Target, a DUF732 domain-containing protein from Mycobacteriaceae: MFSRLTTASAIVAAALGSTLALSTGTATASPAQDEQFANILTQLDIPHESPEQAATLGNHICRLLAENGAAGPNPVPVVRGVVTTLTNGGLEKGQAVQVMRASAAIYCPQFGSVMGR

Starting antibody Fv, numbered sequentially along each chain: VH: QVQLTESGPGLVAPSQSLSITCTVSGFSLTSYSVHWVRQPPGKGLEWLVVIWWKGKTSYNSALKSRLSISKDNSKSQVFLKMNSLQTDDTAMYYCARRGNFDYWGQGTTLTVSS VL: DIELTQSPATLSVTPGDSVSLSCRASQSVFEIFHWYQQKSHESPRLLIKYGSYPQSGIPSRFSGSGSGTDFTLSINSVETEDFGMYFCQQSLFTPFTFGGGTKLEIK

Predicted complex (target, then binder):
């Protein structure tokens, strides 16, 4: 059975079009953080198989923010680019924005201040 | 095109049980959540319950002891049951798709009256 | 439970006026927050999703703003078909909750 998160995860991976799977970035996830993020995905009506699978999406989003310069002098194009990547992956724009904000809040809070744009 | 349609008994006596069905088309119950929301006459909206795409459920805690929700994915049907009905359960009952309720059924009226 | 407080309860206006409806959440819901219109004897209709994104088919005179706890629905140049009830809703925390509504009526 295909779920929407399974579809969204596959679409996000395809939309990224790269070997980002090799990233060993900020895998500081705790079971509590992963459950919190998975619950947010559920409330956003984004299907997922497990808290661990959901956390993979959250960490990929944080890596996209970091690698494209969200901490730099002009974060707006970076934030917009991440949203576009997620919508190309099959999310609605509103879903994509909220998933990105939740990812930042839970896994990369240093980017929380730039999400308000 | 997405449609949701509720069907139910209309009039029920106090202390009896409600069973209502939401029949959906234009989307799969394996991909989208379905919610029940009610509205007493002339009043606001109250969320009751959701069944998520994988079959998990979440209930309004105020009503949890009296509610159950289930679905049949192959028939595109969602089922709501409510026990121990009282007159203040009189309302319009809606099913809606997703947590942002992007599509609503037309609703079915329940009147609880002796 | 997250309480949503809508104000004003009633807004009486003349067609052509521009208006704003307020909704305040008892705690932050980020932008996982939506606005609905309900005309007499009709089901609710989604207007604005996720704080500021219009649903497909919604006239451009409707816009939403806000984040966290304070949200606003704006109607630029109210038309006669806009009269009815308006509800806000959050979908971050179960139970999902609605505001008490704002009635938009003709003056």
């Amino acid at each position: 059975m295909f779920s929407r998160l399974t579809t969204a995860s596959a679409i996000v991976a395809a939309a990224l079009g790269s070997t980002l799977a090799l990233s060993t970035g900020t895998a500081t996830a705790s079971p509590a953080q992963d459950e919190q993020f998975a619950n947010i995905l559920t409330q956003l009506d984004i299907p997922h198989e497990s808290p661990e699978q959901a956390a993979t999406l959250g960490n990929h989003i944080c890596r996209l923010l970091a690698e494209n310069g969200a901490a730099g002098p002009n974060p707006v194009p970076v934030v917009r680019g991440v949203v576009t990547t997620l919508t190309n992956g099959g999310l609605e724009k509103g879903q994509a924005v909220q998933v990105m904000r939740a990812s930042a809040a839970i896994y990369c809070p240093q980017f929380g201040s730039v999400m308000g744009r | 095109q997405v449609q949701l349609t509720e069907s139910g008994p209309g009039l029920v006596a106090p202390s009896q049980s409600l069973s209502i069905t939401c029949t959906v088309s234009g989307f799969s119950l394996t991909s989208y959540s379905v919610h029940w929301v009610r509205q007493p006459p002339g009043k606001g909206l109250e969320w009751l319950v959701v069944i998520w795409w994988k079959g998990k459920t979440s209930y309004n805690s105020a009503l949890k002891s009296r509610l159950s929700i289930s679905k049949d994915n192959s028939k595109s049907q969602v089922f709501l049951k409510m026990n121990s009905l009282q007159t203040d359960d009189t309302a319009m009952y809606y099913c809606a798709r997703r947590g942002n309720f992007d599509y609503w059924g037309q609703g079915t009226t329940l009147t609880v009256s002796s | 439970d997250i309480e949503l407080t809508q104000s004003p309860a009633t807004l009486s206006v003349t067609p052509g006026d521009s208006v704003s409806l307020s909704c305040r959440a008892s705690q932050s819901v980020f932008e996982i927050f939506h606005w609905y219109q309900q005309k007499s004897h009709e089901s609710p209709r989604l207007l604005i999703k996720y704080g500021s994104y219009p649903q497909s088919g919604i006239p451009s005179r409707f816009s939403g703003s806000g984040s966290g706890t304070d949200f606003t629905l704006s109607i630029n140049s109210v038309e006669t078909e806009d009269f009815g009830m308006y509800f806000c809703q959050q979908s971050l925390f179960t139970p999902f909750t609605f505001g008490g509504g704002t009635k938009l009526e003709i003056k």

All structures and effects on binding were computed with a model, and none was measured.

## Mutant 1

Heavy-chain T30L and W52K together were predicted to destabilize the complex severely relative to the starting design. In CDR-H2, Trp52 had rested against target Thr42, whereas Thr30 in CDR-H1 had no steady contact. The mutant could not be placed reliably on the target. Exchanging a broad aromatic surface for a flexible, charged side chain was the likelier cause, although the mutations were not tested separately.

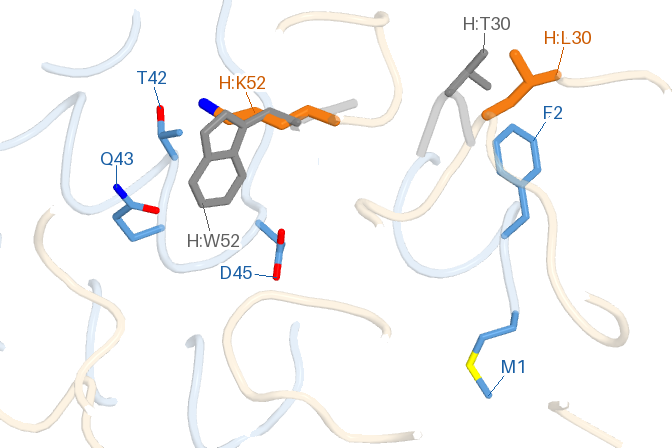
Heavy-chain W52K and T30L with target Met1, Phe2, Thr42, Gln43 and Asp45, showing old side chains in gray, new ones in orange and target residues in blue. Here and below, any dashes link polar atoms that lie close in one sampled model; only those that persist from model to model count as bonds in the text.

## Mutant 2

The combination of heavy-chain G99N and light-chain F96L was computed to be unfavorable, and the starting design was kept. Gly99 in CDR-H3 had grazed target Asp45, and Phe96 in CDR-L3 had lain against target Gln43. No dependable binding arrangement emerged, so the contacts could not show whether either mutation or their pairing was responsible.

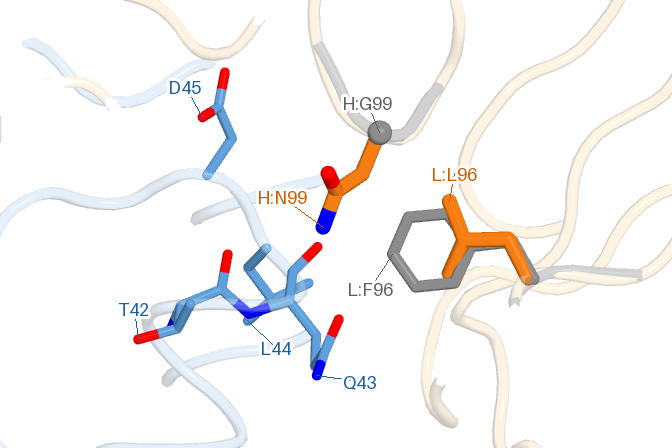
Heavy-chain G99N and light-chain F96L, overlaid on the earlier pose beside target Thr42, Gln43, Leu44 and Asp45.

## Mutant 3

Heavy-chain S33A with light-chain F30V was predicted to stabilize the complex, and this became the best design so far. In CDR-H1, Ala33 gave up the serine's hydrogen bond to target Asp45, but the antibody shifted and the backbone of heavy-chain Gly99 bonded to that aspartate instead. In CDR-L1, Val30 only brushed target Gln98, as the phenylalanine had. The smaller side chains may have allowed a better seating.

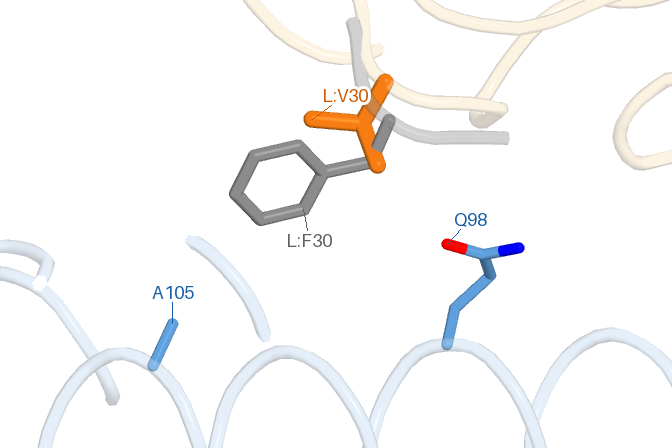
Light-chain F30V near target Gln98 and Ala105.

## Mutant 4

With heavy-chain R98S and light-chain F96Q, the antibody was expected to be a much weaker binder than mutant 3. Arg98 in CDR-H3 had formed salt bridges with target Asp45 and Glu92, and light-chain Phe96 had contacted target Gln43. The mutant's position on the target was uncertain. Serine has neither the reach nor the charge to engage those acidic residues, a plausible cause that could not be separated from the light-chain change.

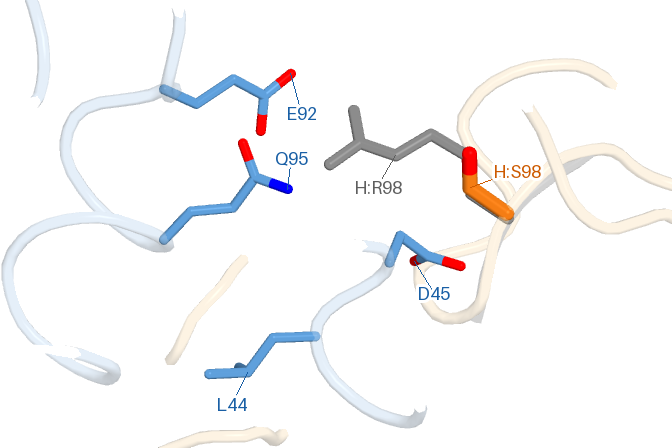
Heavy-chain R98S, overlaid on the earlier pose with target Leu44, Asp45, Glu92 and Gln95.

## Mutant 5

Heavy-chain G99E alone was predicted to be highly damaging relative to mutant 3. The glycine backbone had been hydrogen-bonded to target Asp45, and with glutamate no reliable complex was obtained. A carboxylate introduced so near the aspartate probably repelled it.

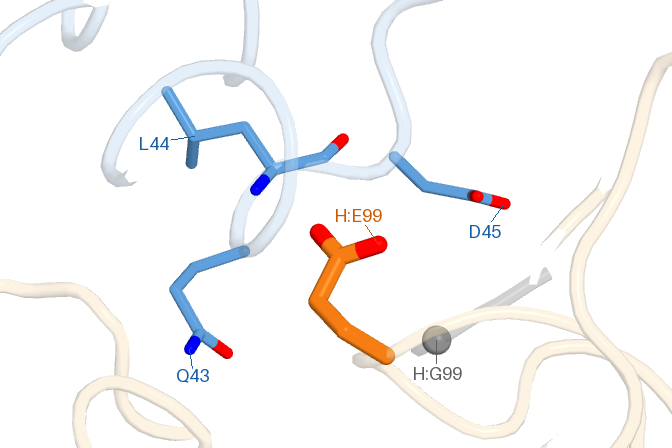
Heavy-chain G99E beside target Gln43, Leu44 and Asp45.

## Mutant 6

Light-chain F96L, made by itself on mutant 3, was predicted to be advantageous and was carried forward. Leucine made less contact with target Gln43 than phenylalanine had, but the backbones of light-chain Ser91 and Leu92 now formed hydrogen bonds to that glutamine. Heavy-chain Trp53 also gained a hydrogen bond to the backbone of target His48. Removing the ring apparently gave Gln43 room to settle against the CDR-L3 main chain.

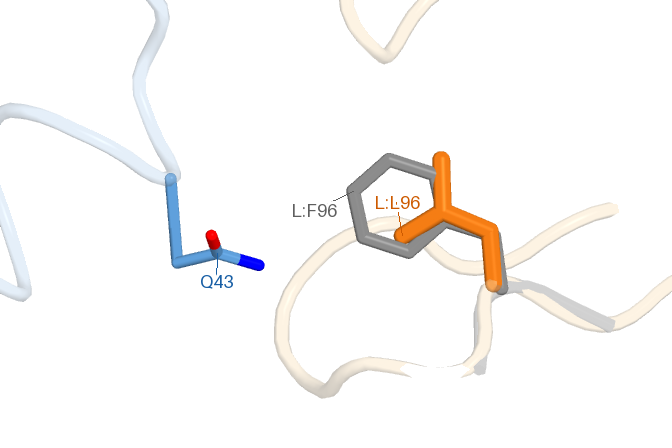
Light-chain F96L beside target Gln43, with the previous antibody overlaid on the new pose.

## Mutant 7

The light-chain reversion V30F was computed to be unfavorable compared with mutant 6. Valine had lightly contacted target Gln98 and Arg101, whereas phenylalanine grazed only Gln98, and heavy-chain Arg98 regained a salt bridge to target Asp45. These contacts did not readily explain the decline, but the single change supported keeping valine in its own right.

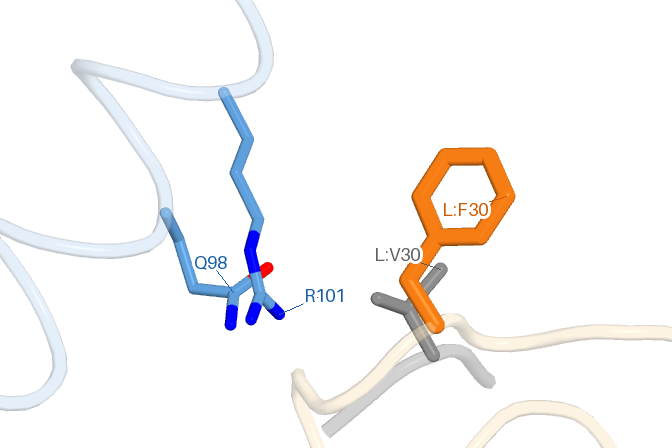
Light-chain V30F near target Gln98 and Arg101.

## Mutant 8

Heavy-chain S28D plus light-chain Y50T was predicted to destabilize the complex greatly, leaving mutant 6 as the best design so far. Heavy-chain position 28 had no steady contact with either side chain. In CDR-L2, Tyr50 had covered target Gly94 and Gln95, but threonine reached only Gly94.

The antibody shifted, losing the hydrogen bonds from heavy-chain Trp53 and Arg98 to target His48 and Gln95, respectively, and the packing of light-chain Lys49 against target Glu92. A regained salt bridge between heavy-chain Arg98 and target Asp45 did not compensate. The tyrosine ring may therefore have helped to orient the whole Fv against the target helix.

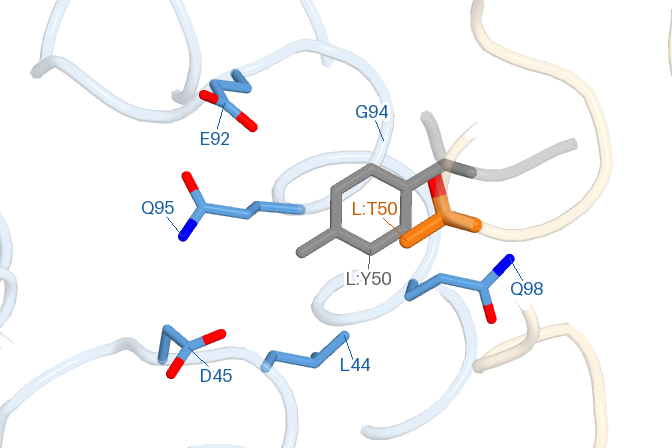
Light-chain Y50T among target Leu44, Asp45, Glu92, Gly94, Gln95 and Gln98.

## Mutant 9

Light-chain L92F was expected to yield a far weaker binder than mutant 6. Leu92 had bonded to target Gln43 through its backbone, and the mutant had no well-defined placement. Because phenylalanine offers the same backbone groups, the effect was presumably indirect, perhaps through the larger ring distorting CDR-L3.

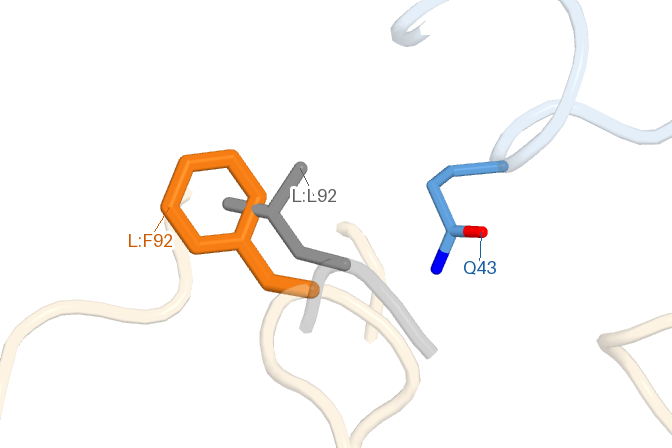
Light-chain L92F, overlaid on the earlier pose next to target Gln43.

## Mutant 10

Together, heavy-chain S31T and light-chain K49S were computed to be favorable, replacing mutant 6 as the best design so far. Thr31 in CDR-H1 kept the serine's marginal contact with target Pro47. In the light-chain framework, Ser49 lost the lysine's packing and salt bridge with target Glu92 and only skimmed that residue, while the neighboring Tyr50 gained contact with target Gln98. Exposed salt bridges often contribute little, and the improved aromatic packing may have been worth more.

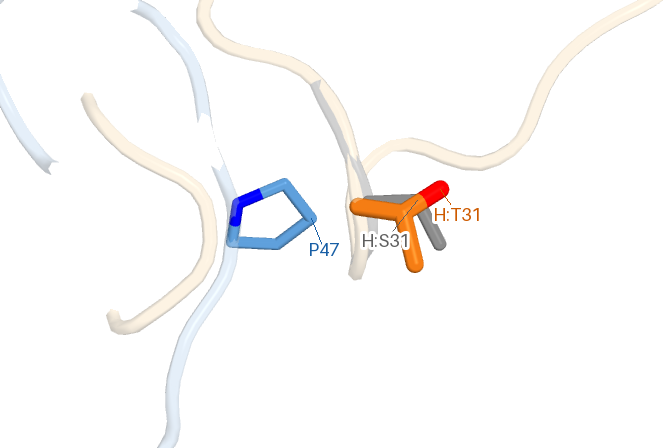
Heavy-chain S31T near target Pro47, with the previous antibody overlaid on the new pose.

## Mutant 11

Heavy-chain T31S with light-chain F93Y was predicted to be tolerated, with no gain over mutant 10, which was retained. Heavy-chain residue 31 still grazed target Pro47, and Tyr93 in CDR-L3 lay against target Ser9 as phenylalanine had. That the threonine could be reverted without evident cost suggested that light-chain K49S had driven the preceding improvement.

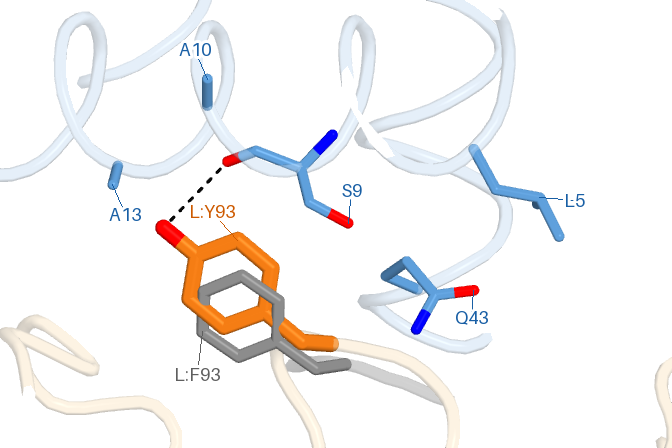
Light-chain F93Y with target Leu5, Ser9, Ala10, Ala13 and Gln43.

## Mutant 12

The light-chain pair Q55E and F93Y was computed to be neutral and was not adopted. In CDR-L2, a faint contact between Gln55 and target Glu92 became a close approach of two negative charges. Light-chain Tyr93 lacked the phenylalanine's contact with target Ser9 and brushed Gln43 instead. Any penalty from these changes was apparently small or offset.

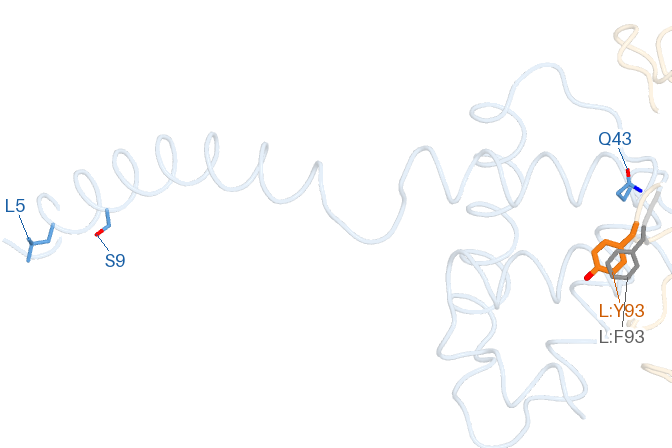
Light-chain F93Y near target Leu5, Ser9 and Gln43.

## Mutant 13

Introducing heavy-chain R98Y and light-chain P95F into mutant 10 was predicted to be severely damaging. Heavy-chain Arg98 had lain along target Asp45, paired with Glu92 and hydrogen-bonded to Gln95. The mutant could not be positioned with confidence, consistent with a need for positive charge there. However, light-chain Pro95, despite having no steady target contact, may have maintained the shape of CDR-L3, so either loss could have mattered.

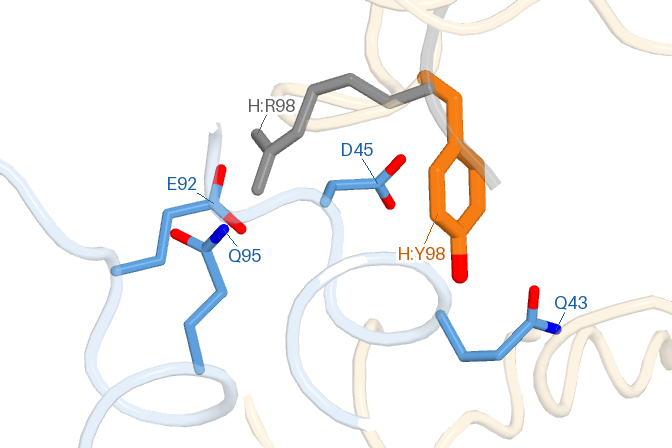
Heavy-chain R98Y, overlaid on the earlier pose with target Gln43, Asp45, Glu92 and Gln95.

## Mutant 14

Heavy-chain S58I and G99P were jointly computed to be strongly unfavorable against mutant 10. Ser58 in CDR-H2 had made no lasting contact, whereas the backbone of heavy-chain Gly99 had bonded to target Asp45. No trustworthy pose resulted. Proline lacks an amide hydrogen and restricts the backbone, making it the more probable, though unproven, cause.

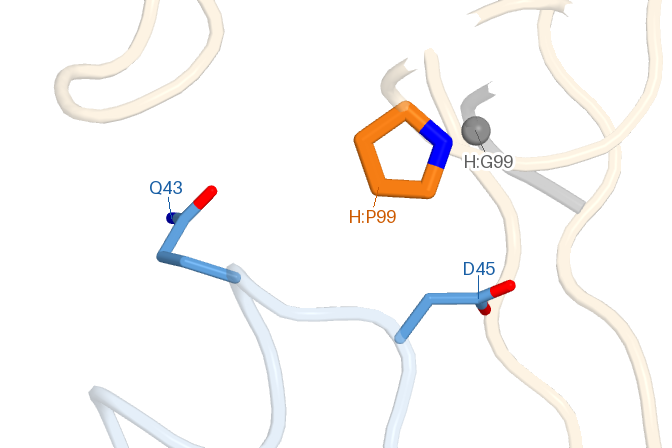
Heavy-chain G99P beside target Gln43 and Asp45.

## Mutant 15

On its own, heavy-chain G99N was predicted to be tolerated, and mutant 10 remained the best design so far. Asparagine preserved the backbone hydrogen bond to target Asp45, packed against that residue and added bonds to the backbones of target Thr42 and Gln43. The cost of desolvating its amide may have cancelled these gains. Since light-chain Leu96 was already present, the pair that had been unfavorable in mutant 2 was now accommodated, suggesting that its effect depended on the surrounding sequence.

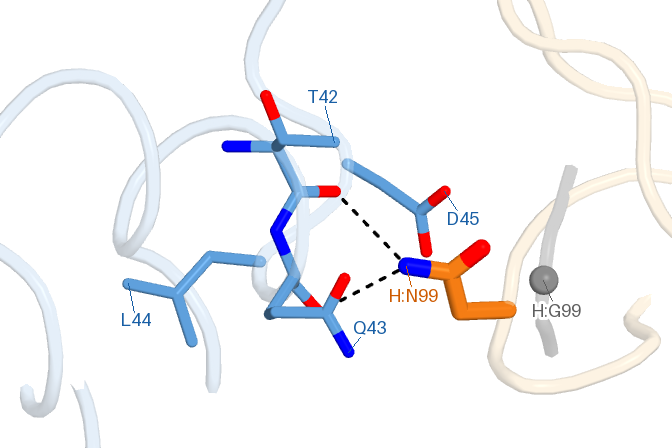
Heavy-chain G99N with target Thr42, Gln43, Leu44 and Asp45.

## Mutant 16

An antibody carrying heavy-chain K54M and D102E was expected to be a weaker binder than mutant 10. Lys54 in CDR-H2 had rested on target Glu49 and hydrogen-bonded to its backbone. Methionine, which cannot donate that bond, only skimmed target Thr42 and His48 in a shifted pose. In CDR-H3, Glu102 remained near the like-charged target Glu92, as aspartate had been. The loss of lysine was the more visible change, but it was not isolated.

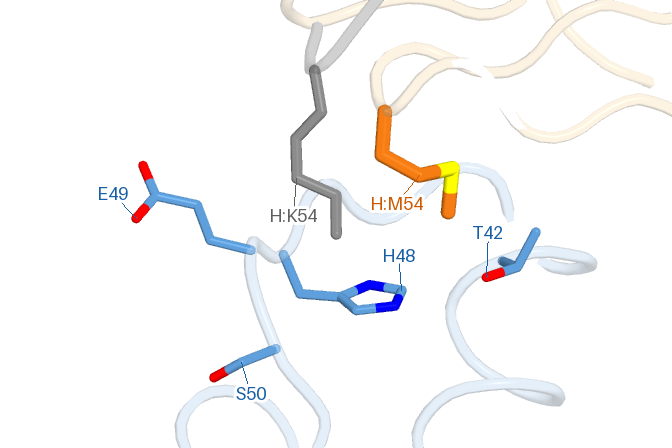
Heavy-chain K54M near target Thr42, His48, Glu49 and Ser50.

## Mutant 17

Light-chain F93Y alone was predicted to leave the stability of the complex essentially unchanged and was not kept. Contact with target Ser9 again gave way to a slight touch on Gln43, suggesting that the Ser9 contact was dispensable. The result also made it unlikely that tyrosine had masked a cost of heavy-chain T31S in mutant 11.

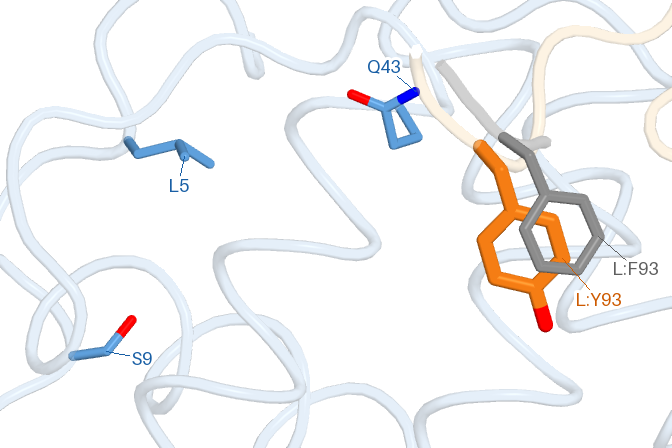
Light-chain F93Y alongside target Leu5, Ser9 and Gln43.

## Mutant 18

Light-chain Y53Q combined with T94D was predicted to destabilize the complex relative to mutant 10. Tyr53 in CDR-L2 had spanned target Lys93 and Gly94, while glutamine contacted only Lys93. In CDR-L3, Asp94 turned a marginal contact with target Gln43 into a hydrogen bond.

Heavy-chain Trp52 and Lys56 gained hydrogen bonds to the target's Thr42 backbone and Asn39, respectively, and heavy-chain Lys54 exchanged its bond to the target Glu49 backbone for a salt bridge with that residue. Reduced aromatic coverage or the cost of burying the new aspartate may have outweighed these polar gains.

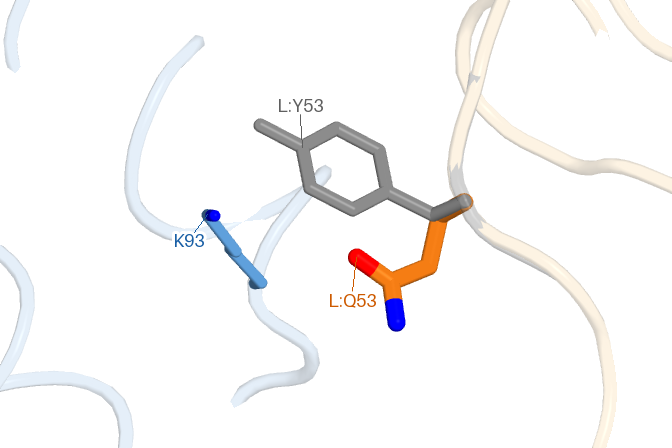
Light-chain Y53Q beside target Lys93, with the previous antibody overlaid on the new pose.

## Final design

Mutant 10 was the best design overall and was expected to be a much stronger binder than the starting antibody. It carried heavy-chain S31T and S33A and light-chain F30V, K49S and F96L.

Final sequence: VH: QVQLTESGPGLVAPSQSLSITCTVSGFSLTTYAVHWVRQPPGKGLEWLVVIWWKGKTSYNSALKSRLSISKDNSKSQVFLKMNSLQTDDTAMYYCARRGNFDYWGQGTTLTVSS VL: DIELTQSPATLSVTPGDSVSLSCRASQSVVEIFHWYQQKSHESPRLLISYGSYPQSGIPSRFSGSGSGTDFTLSINSVETEDFGMYFCQQSLFTPLTFGGGTKLEIK

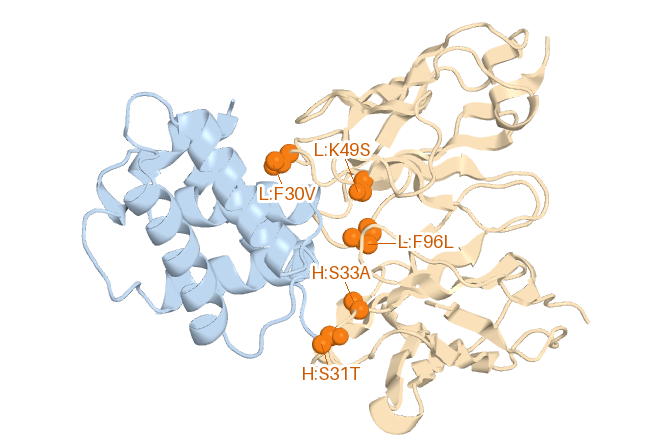
The whole final complex, with the target in pale blue, the antibody in pale orange and side chains that differ from the start as orange spheres.

## Preferences of the target

In the heavy chain, the predictions favored aromatic Trp52 and Trp53 against the target stretch from Thr42 to His48, Lys54 at target Glu49, and the long, positive Arg98 among target Asp45, Glu92 and Gln95. Glycine or asparagine at heavy-chain position 99 supplied a backbone bond to target Asp45. In the light chain, they favored aromatic Tyr50 and Tyr53 on the target helix from Lys93 to Gln98. Support for the aromatic and basic residues came from contacts and, for most, from paired mutations. Light-chain Glu31, at target Gln98 and Arg101, and Ile32, at target Leu44 and Gln98, were never varied.

Smaller side chains were preferred at several light-chain sites: valine at 30, probably serine at 49, and leucine at 96, which appeared to let the CDR-L3 backbone engage target Gln43. Heavy-chain position 31 and light-chain position 93 accepted conservative changes.

The clearest substitutions to avoid were glutamate at heavy-chain 99 and phenylalanine at light-chain 92 or, less severely, 30. Proline at heavy-chain 99 was also suspect. Extra hydrogen bonds and salt bridges did not reliably improve predicted binding, which favored keeping the aromatic residues and heavy-chain Arg98 while trimming selected side chains around them.